The target is a bacterial DUF5659 domain-containing protein.

Target sequence: MAASSLETTDIFRGAFFMCMGGDLADIRFRTNGKQIATFSFTGEDLQKHDLAYRNGRALVNPLQFREALNHLRDILFERLRKQQSQRNEMRYDRKRKDKRHQAYSRY

Starting nanobody, numbered sequentially along the chain: QVQLQESGGGLVQPGGSLRLSCAASGFTFNIWMMRWYRQAPGEEREFVAFILWRLGSANYADSVKGRFTISRDNGKNTLYLQMNSLKPEDTAVYFCVADDKSGNKSWGQGTQVTVSS

Co-folded model of the target and the binder:
Amino acid sequence: MAASSLETTDIFRGAFFMCMGGDLADIRFRTNGKQIATFSFTGEDLQKHDLAYRNGRALVNPLQFREALNHLRDILFERLRKQQSQRNEMRYDRKRKDKRHQAYSRY
Amino acid sequence: QVQLQESGGGLVQPGGSLRLSCAASGFTFNIWMMRWYRQAPGEEREFVAFILWRLGSANYADSVKGRFTISRDNGKNTLYLQMNSLKPEDTAVYFCVADDKSGNKSWGQGTQVTVSS
Repeated sequence: MAASSLETTDIFRGAFFMCMGGDLADIRFRTNGKQIATFSFTGEDLQKHDLAYRNGRALVNPLQFREALNHLRDILFERLRKQQSQRNEMRYDRKRKDKRHQAYSRY
Repeated sequence: QVQLQESGGGLVQPGGSLRLSCAASGFTFNIWMMRWYRQAPGEEREFVAFILWRLGSANYADSVKGRFTISRDNGKNTLYLQMNSLKPEDTAVYFCVADDKSGNKSWGQGTQVTVSS
């Protein structure tokens, strides 16, 4: 079976994919008044697992699911922190680049 | 960050066995999942097996199920792939991959497995 990809804004669906060996490929953020995260997954038989999830046929160990959900949440929050830090660093780094550029030209 | 180093590849006859190892170092407490991938010349990387690190649940590609066993030793931070009943079509570079709890991936350098008479 070829690898496939799926996107979802549903973190519980994403946690299920992680339990099935899904690879979180990306988190994209959109701002339409609220910050919305879209999780992109790739993986072996991902469409088959998704069908089982949507049809109420998915089976998962509850401890694994809880761990996957917490893990995906942690990734989401870390990505949000990095996004904010990168935005702040870009503003601050622009000012620092100007200072370093001045210092650099003295050498 | 997790650093990975594979070993155990080599040349083996059809029907033979090899055991690959992948030593993990760095922020190993942060590992969520480890996997084996393989890549034959001119082909895309192919999933082989994964193991969820804490609970030890494992799964396999259909092409290796029953012949390969993924395992780990938490005390040594080492991932293993026991490969039995090897076939020429198993010839590839085998890569160890770690997914950490921050969503970062770490890849090993790969180890060559060649199955030929």

Every structure and verdict here comes from computation, and none from measurement.

## Trial 1: R35K/L55F/D99L

We begin with three binder mutations. R35 hydrogen-bonds to the target's G21 backbone and forms a salt bridge with its D23. L55 rests against target L63 and Q64, and D99 sits near D23, negative beside negative.

The R35K/L55F/D99L variant is predicted to bind better. K35 and F55 keep their predecessors' contacts, while L99 now lies against D23. Relieving the charge repulsion plausibly helps, though we cannot divide the credit. This becomes the parent, the best design so far, on which we build.

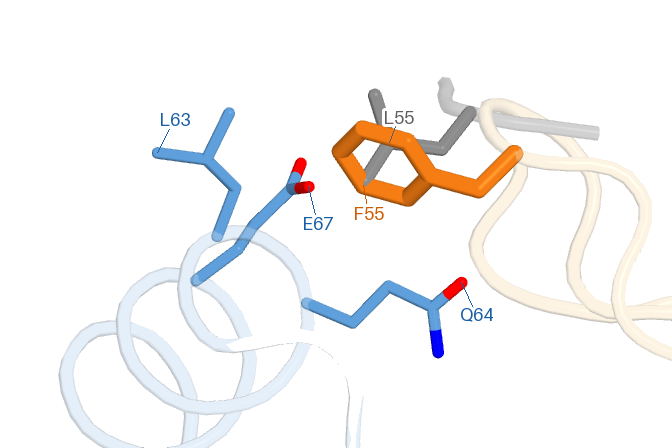
L55F near target L63, Q64 and E67, with the old side chain gray, the new one orange and target residues blue. Only one of the repeated predictions is pictured each time, with dashes for its possible hydrogen bonds; the text goes by what most predictions agree on, which may be fewer bonds.

## Trial 2: W32S

The binder's W32, in CDR1, nestles against target M18, E67, A68 and H71. We replace it with serine.

If W32S is tested, it should come out far behind the parent. The model finds no reliable placement for it. Serine probably cannot cover the surface that tryptophan's broad ring spans between two helical stretches of the target.

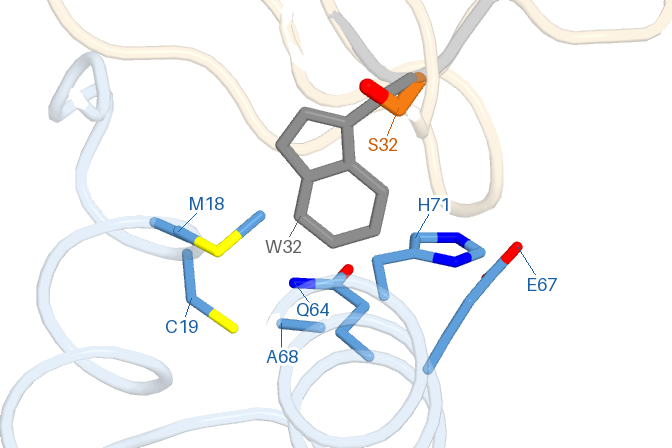
W32S overlaid on the parent's pose, near target M18, E67, A68 and H71.

## Trial 3: K35N/R54N

Now two positive binder residues become asparagine. K35 holds target G21 and D23, and R54 pairs with target E67.

Predicted binding under K35N/R54N is severely impaired, and the pose becomes uncertain. Short, neutral asparagine can form neither salt bridge, a likely cause, although either loss could dominate.

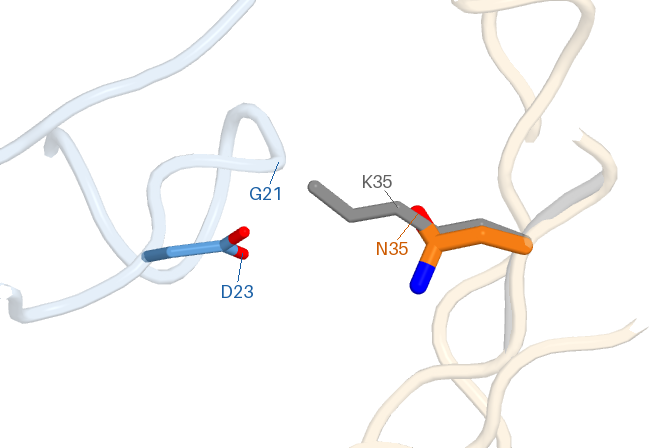
K35N overlaid on the parent's pose, near target G21 and D23.

## Trial 4: F55G/S57G

In the binder's CDR2, F55 leans on target L63 and Q64, and S57 hydrogen-bonds to Q64. Both become glycine.

We try F55G/S57G, and binding drops steeply, per the model. No dependable complex emerges. Glycine removes both the ring and the hydroxyl, and may also loosen the loop.

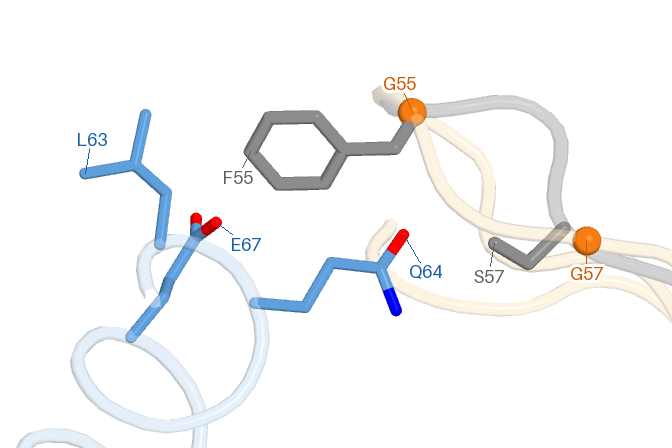
F55G/S57G overlaid on the parent's pose, near target L63, Q64 and E67.

## Trial 5: W32F/S57R

Here binder W32, against target M18, E67, A68 and H71, becomes a smaller aromatic. S57, the partner of target Q64, becomes arginine.

The W32F/S57R variant is predicted to bind far worse, with no trustworthy pose. Phenylalanine may fill too little of tryptophan's space, but the long, charged arginine could equally be responsible.

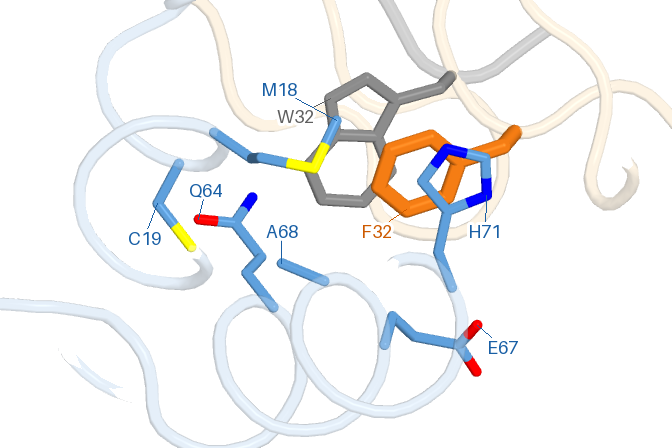
W32F near target M18, E67, A68 and H71.

## Trial 6: W32L/L99H

This time leucine takes over W32's place by target M18 and H71, and histidine replaces the binder's L99, which touches target D23.

If tested, W32L/L99H should fall far behind the parent. Its placement is unresolved. Given the serine result, I suspect the missing tryptophan, though H99's share is unknown.

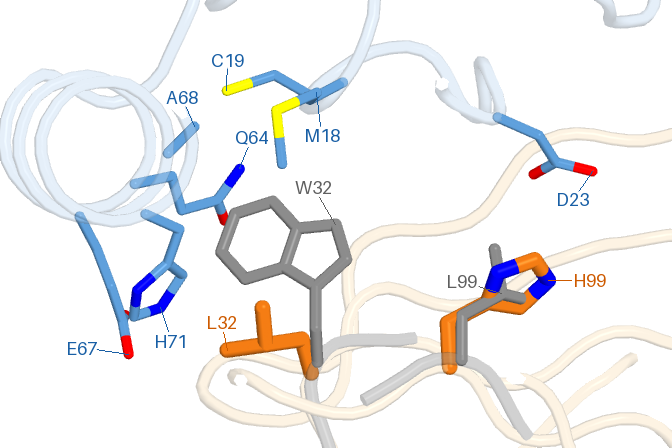
W32L/L99H overlaid on the parent's pose, near target M18, D23, E67 and H71.

## Trial 7: M33T/K101W/S102F

Binder M33 lies against target G21. In CDR3, K101 contacts target H71, and S102 just grazes target I75.

Modelled binding under M33T/K101W/S102F is impaired. W101 touches H71 and hydrogen-bonds to it, but T33 has no lasting contact and F102 still only brushes I75. Losing methionine's reach may outweigh the new bond, or the bulky rings may carry their own cost.

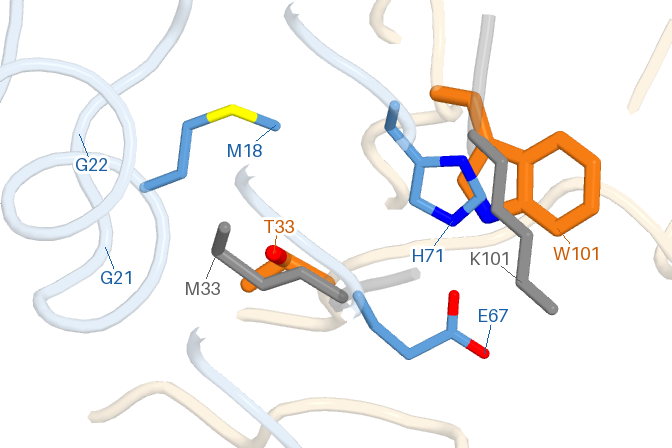
K101W and M33T near target G21, E67 and H71.

## Trial 8: M33T/K35L

Both of these binder positions face the target's G21 loop. M33 rests on it, while K35 bonds to its backbone and pairs with target D23.

With M33T/K35L, binding falls sharply, per the model, and no clear pose remains. Since T33 allowed a pose in the previous trial, suspicion falls on leucine, which offers neither a charge nor a side-chain hydrogen bond.

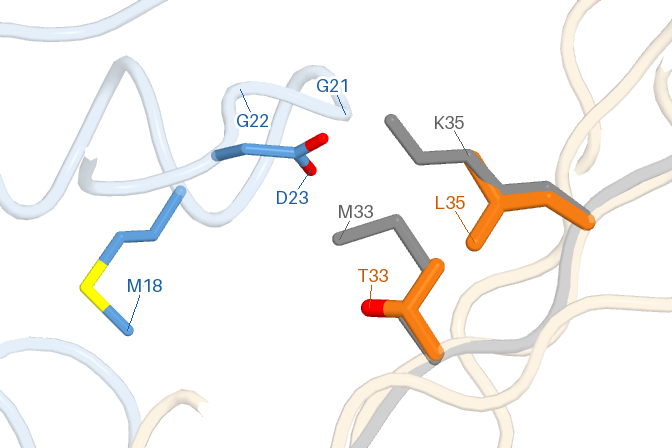
M33T/K35L overlaid on the parent's pose, near target G21 and D23.

## Trial 9: K35R/L99D/K101R

We restore the starting residues at binder K35 and L99, both in contact with target D23. K101, beside target H71, becomes arginine.

The K35R/L99D/K101R variant is expected to bind worse. R101 gains a salt bridge to target E67 and a backbone hydrogen bond with H71. However, R35 keeps only its bond to G21, D99 again puts a like charge near D23, and binder K105 no longer presses against D23. The damage around D23 seems to outweigh the gains.

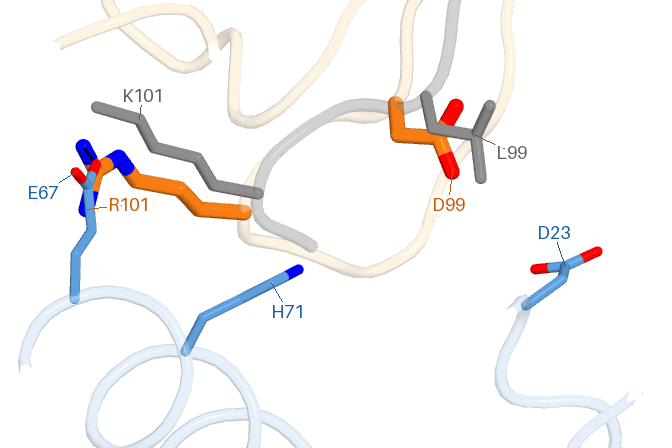
K101R and L99D near target D23, E67 and H71.

## Trial 10: S57Y

Binder S57 hydrogen-bonds to target Q64. We exchange it for the much larger tyrosine.

If S57Y is tested, it should come out ahead of the parent. Y57 gives up the hydrogen bond and settles against target M20. An aromatic ring suits methionine's nonpolar side chain, which likely repays the loss in this pose. We carry S57Y forward.

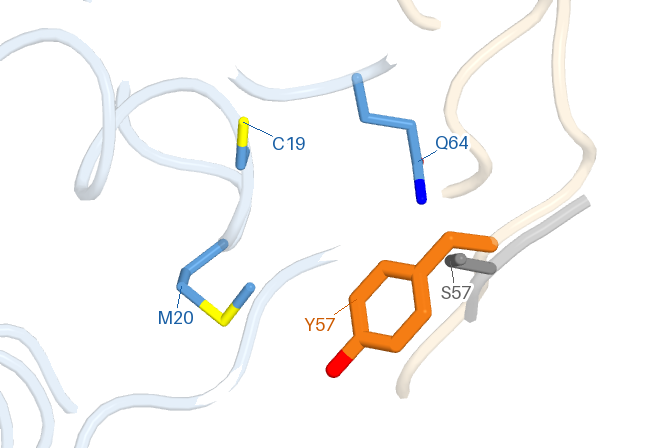
S57Y near target C19, M20 and Q64.

## Trial 11: L52T/L99M

The binder's L52 sits against target C19 and Q64, and its L99 against target D23.

Predicted binding under L52T/L99M is impaired. M99 keeps the D23 contact, but T52 only skims Q64. Nearby, binder R54 loses its bridge to target E67, F55 leaves Q64, and Y57 moves from target M20 to N61. That pattern suggests leucine at 52 helps seat the whole CDR2 loop.

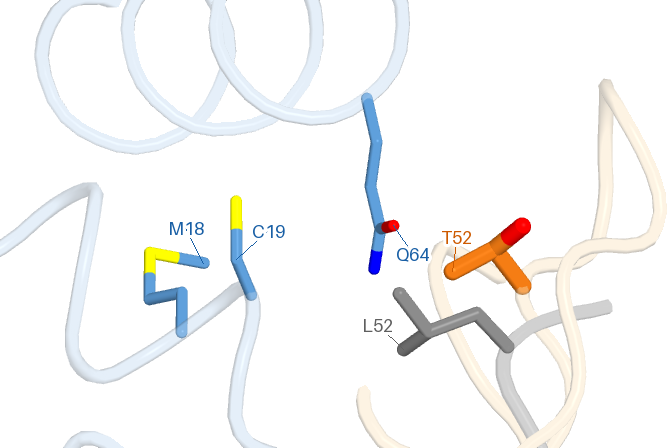
L52T near target M18, C19 and Q64.

## Trial 12: F55D/L99A/K101H

Binder F55 covers target L63 and Q64, L99 meets target D23, and K101 meets target H71.

We try F55D/L99A/K101H, and modelled binding plunges. The model cannot settle on a complex. Aspartate would put a negative charge beside nonpolar L63 and near the target's acidic E67, a plausible culprit, though the other two mutations may contribute.

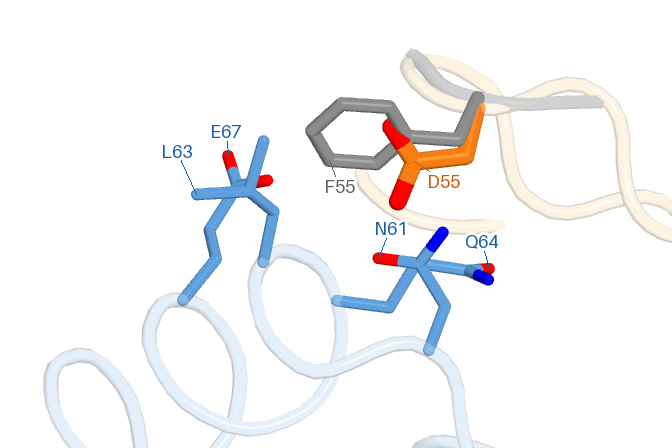
F55D overlaid on the parent's pose, near target L63, Q64 and E67.

## Trial 13: W32R/R54N/K105T

On the binder, W32 spans target M18, E67, A68 and H71. R54 forms a salt bridge with E67, and K105 forms one with target D23.

The W32R/R54N/K105T variant is predicted to bind far worse, without a credible pose. It sacrifices the large ring and both bridges together, so we cannot rank their importance.

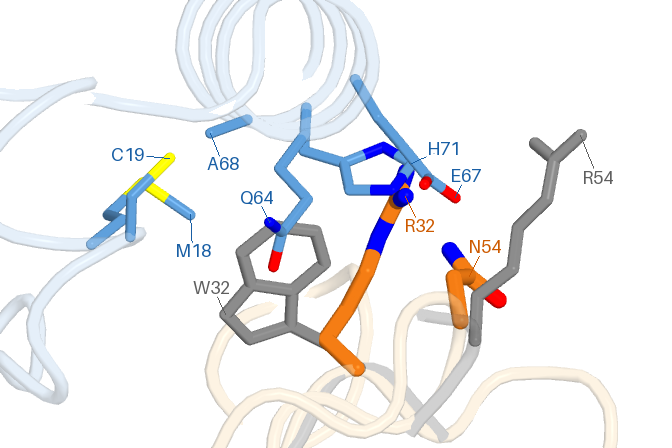
W32R/R54N overlaid on the parent's pose, near target M18, E67, A68 and H71.

## Trial 14: F29S/Y57S

Binder F29, in CDR1, has no persistent contact with the target. Y57, which rests on target M20, returns to serine.

If tested, F29S/Y57S should come out far ahead of the parent. The pose shifts, and S57 regains its hydrogen bond to target Q64. The binder's framework engages differently: Y37 hydrogen-bonds to target D23, E46 meets target E44, and F47 moves from E44 to target G21. Binder M33 leaves G21, and F50 leaves M20.

This design differs from the trial 1 parent only by F29S, which points to that mutation as the source of the gain. Yet S29 makes no steady contact either, so its own contacts cannot explain the result. Perhaps it lets CDR1 rearrange. This is our new parent.

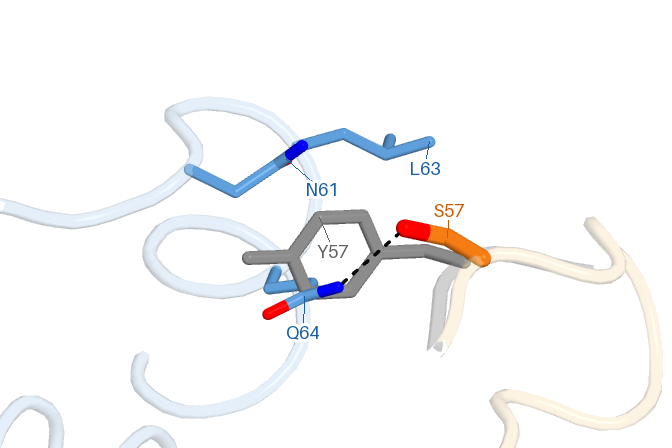
Y57S near target N61, L63 and Q64, with the old binder overlaid on the new pose.

## Trial 15: S57L

In the shifted pose, binder S57 hydrogen-bonds to target Q64. We put leucine there.

Predicted binding under S57L is impaired. L57 lies against target L63 and Q64, and binder F50 picks up target G21, but the hydrogen bond is gone. Tyrosine gave up that bond too, while reaching M20 in the earlier pose. Leucine's contacts apparently offer less in return.

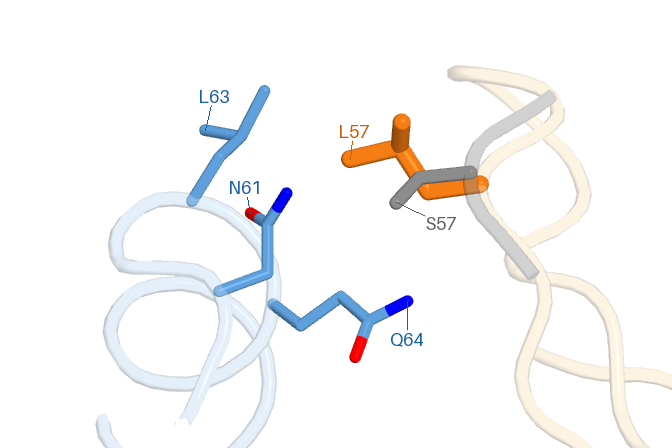
S57L near target N61, L63 and Q64.

## Trial 16: K35R/F55L/S57G

Binder K35 holds target G21 and D23, F55 now rests on target L63 and E67, and S57 bonds to target Q64.

With K35R/F55L/S57G, binding drops heavily, per the model, and the pose is indeterminate. R35 and L55 both made contacts in the starting design, which makes glycine a suspect. But the two reversions may also suit the shifted pose poorly.

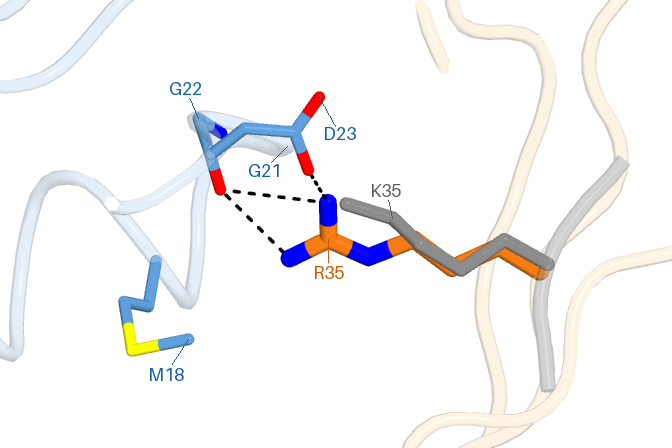
K35R near target M18, G21, G22 and D23.

## Trial 17: N59F/S102D/K105V

Binder N59 hydrogen-bonds to the backbone of target C19. S102 lightly brushes target I75 and E78, and K105 lies against target D23 in a salt bridge.

The N59F/S102D/K105V variant is expected to bind far worse, and has no convincing placement. Phenylalanine cannot supply the hydrogen bond, valine cannot supply the charge, and aspartate may repel E78. Any of these could matter.

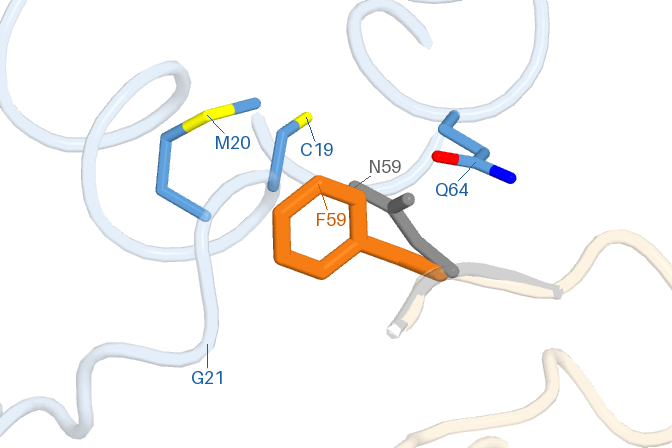
N59F overlaid on the parent's pose, near target C19, M20, G21 and Q64.

## What this target wants

The best design is the one from trial 14, which carries F29S/R35K/L55F/D99L relative to the start. It is predicted to bind far better than the starting nanobody, with a confidently modelled interface.

Final sequence: QVQLQESGGGLVQPGGSLRLSCAASGFTSNIWMMKWYRQAPGEEREFVAFILWRFGSANYADSVKGRFTISRDNGKNTLYLQMNSLKPEDTAVYFCVALDKSGNKSWGQGTQVTVSS

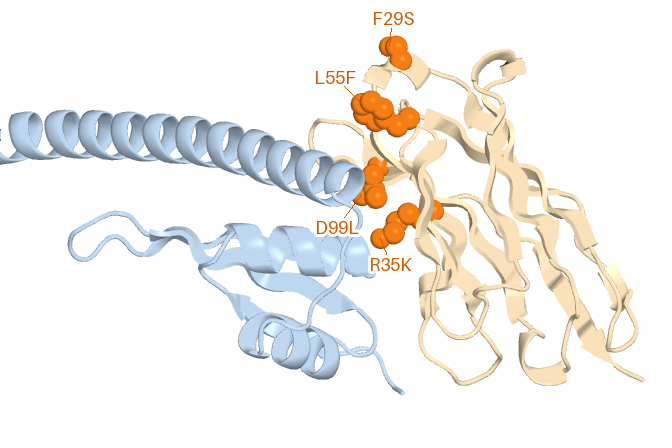
The whole final complex, target pale blue and binder pale orange, with side chains that differ from the start as orange spheres.

The predictions favor tryptophan at binder position 32, covering target M18, E67, A68 and H71. Every variant without it fares far worse, although only serine is tried alone.

Around target G21 and D23, they favor positive charges and hydrogen-bond donors: binder K35 and K105, supported by Y37, with F47 against G21. A neutral residue such as leucine at 99 appears preferable to aspartate.

Along the target helix bearing L63, Q64 and E67, they favor substantial nonpolar side chains at binder 50, 52 and 55. Polar contacts complete this patch, with S57 and the A58 backbone bonding to Q64, and N59 to the target's C19 backbone. Position 57 seems to depend on context: tyrosine helps in the earlier pose, while serine beats leucine in the final one. Away from the contacts, serine is favored over phenylalanine at 29.

The changes to avoid, judging largely from combined mutations, are removing the positive charges that face D23, placing acids near the target's acids, and shrinking CDR2's contact residues to glycine. An added hydrogen bond or salt bridge at 101 is not enough to improve predicted binding when contacts around G21 or D23 are lost alongside it.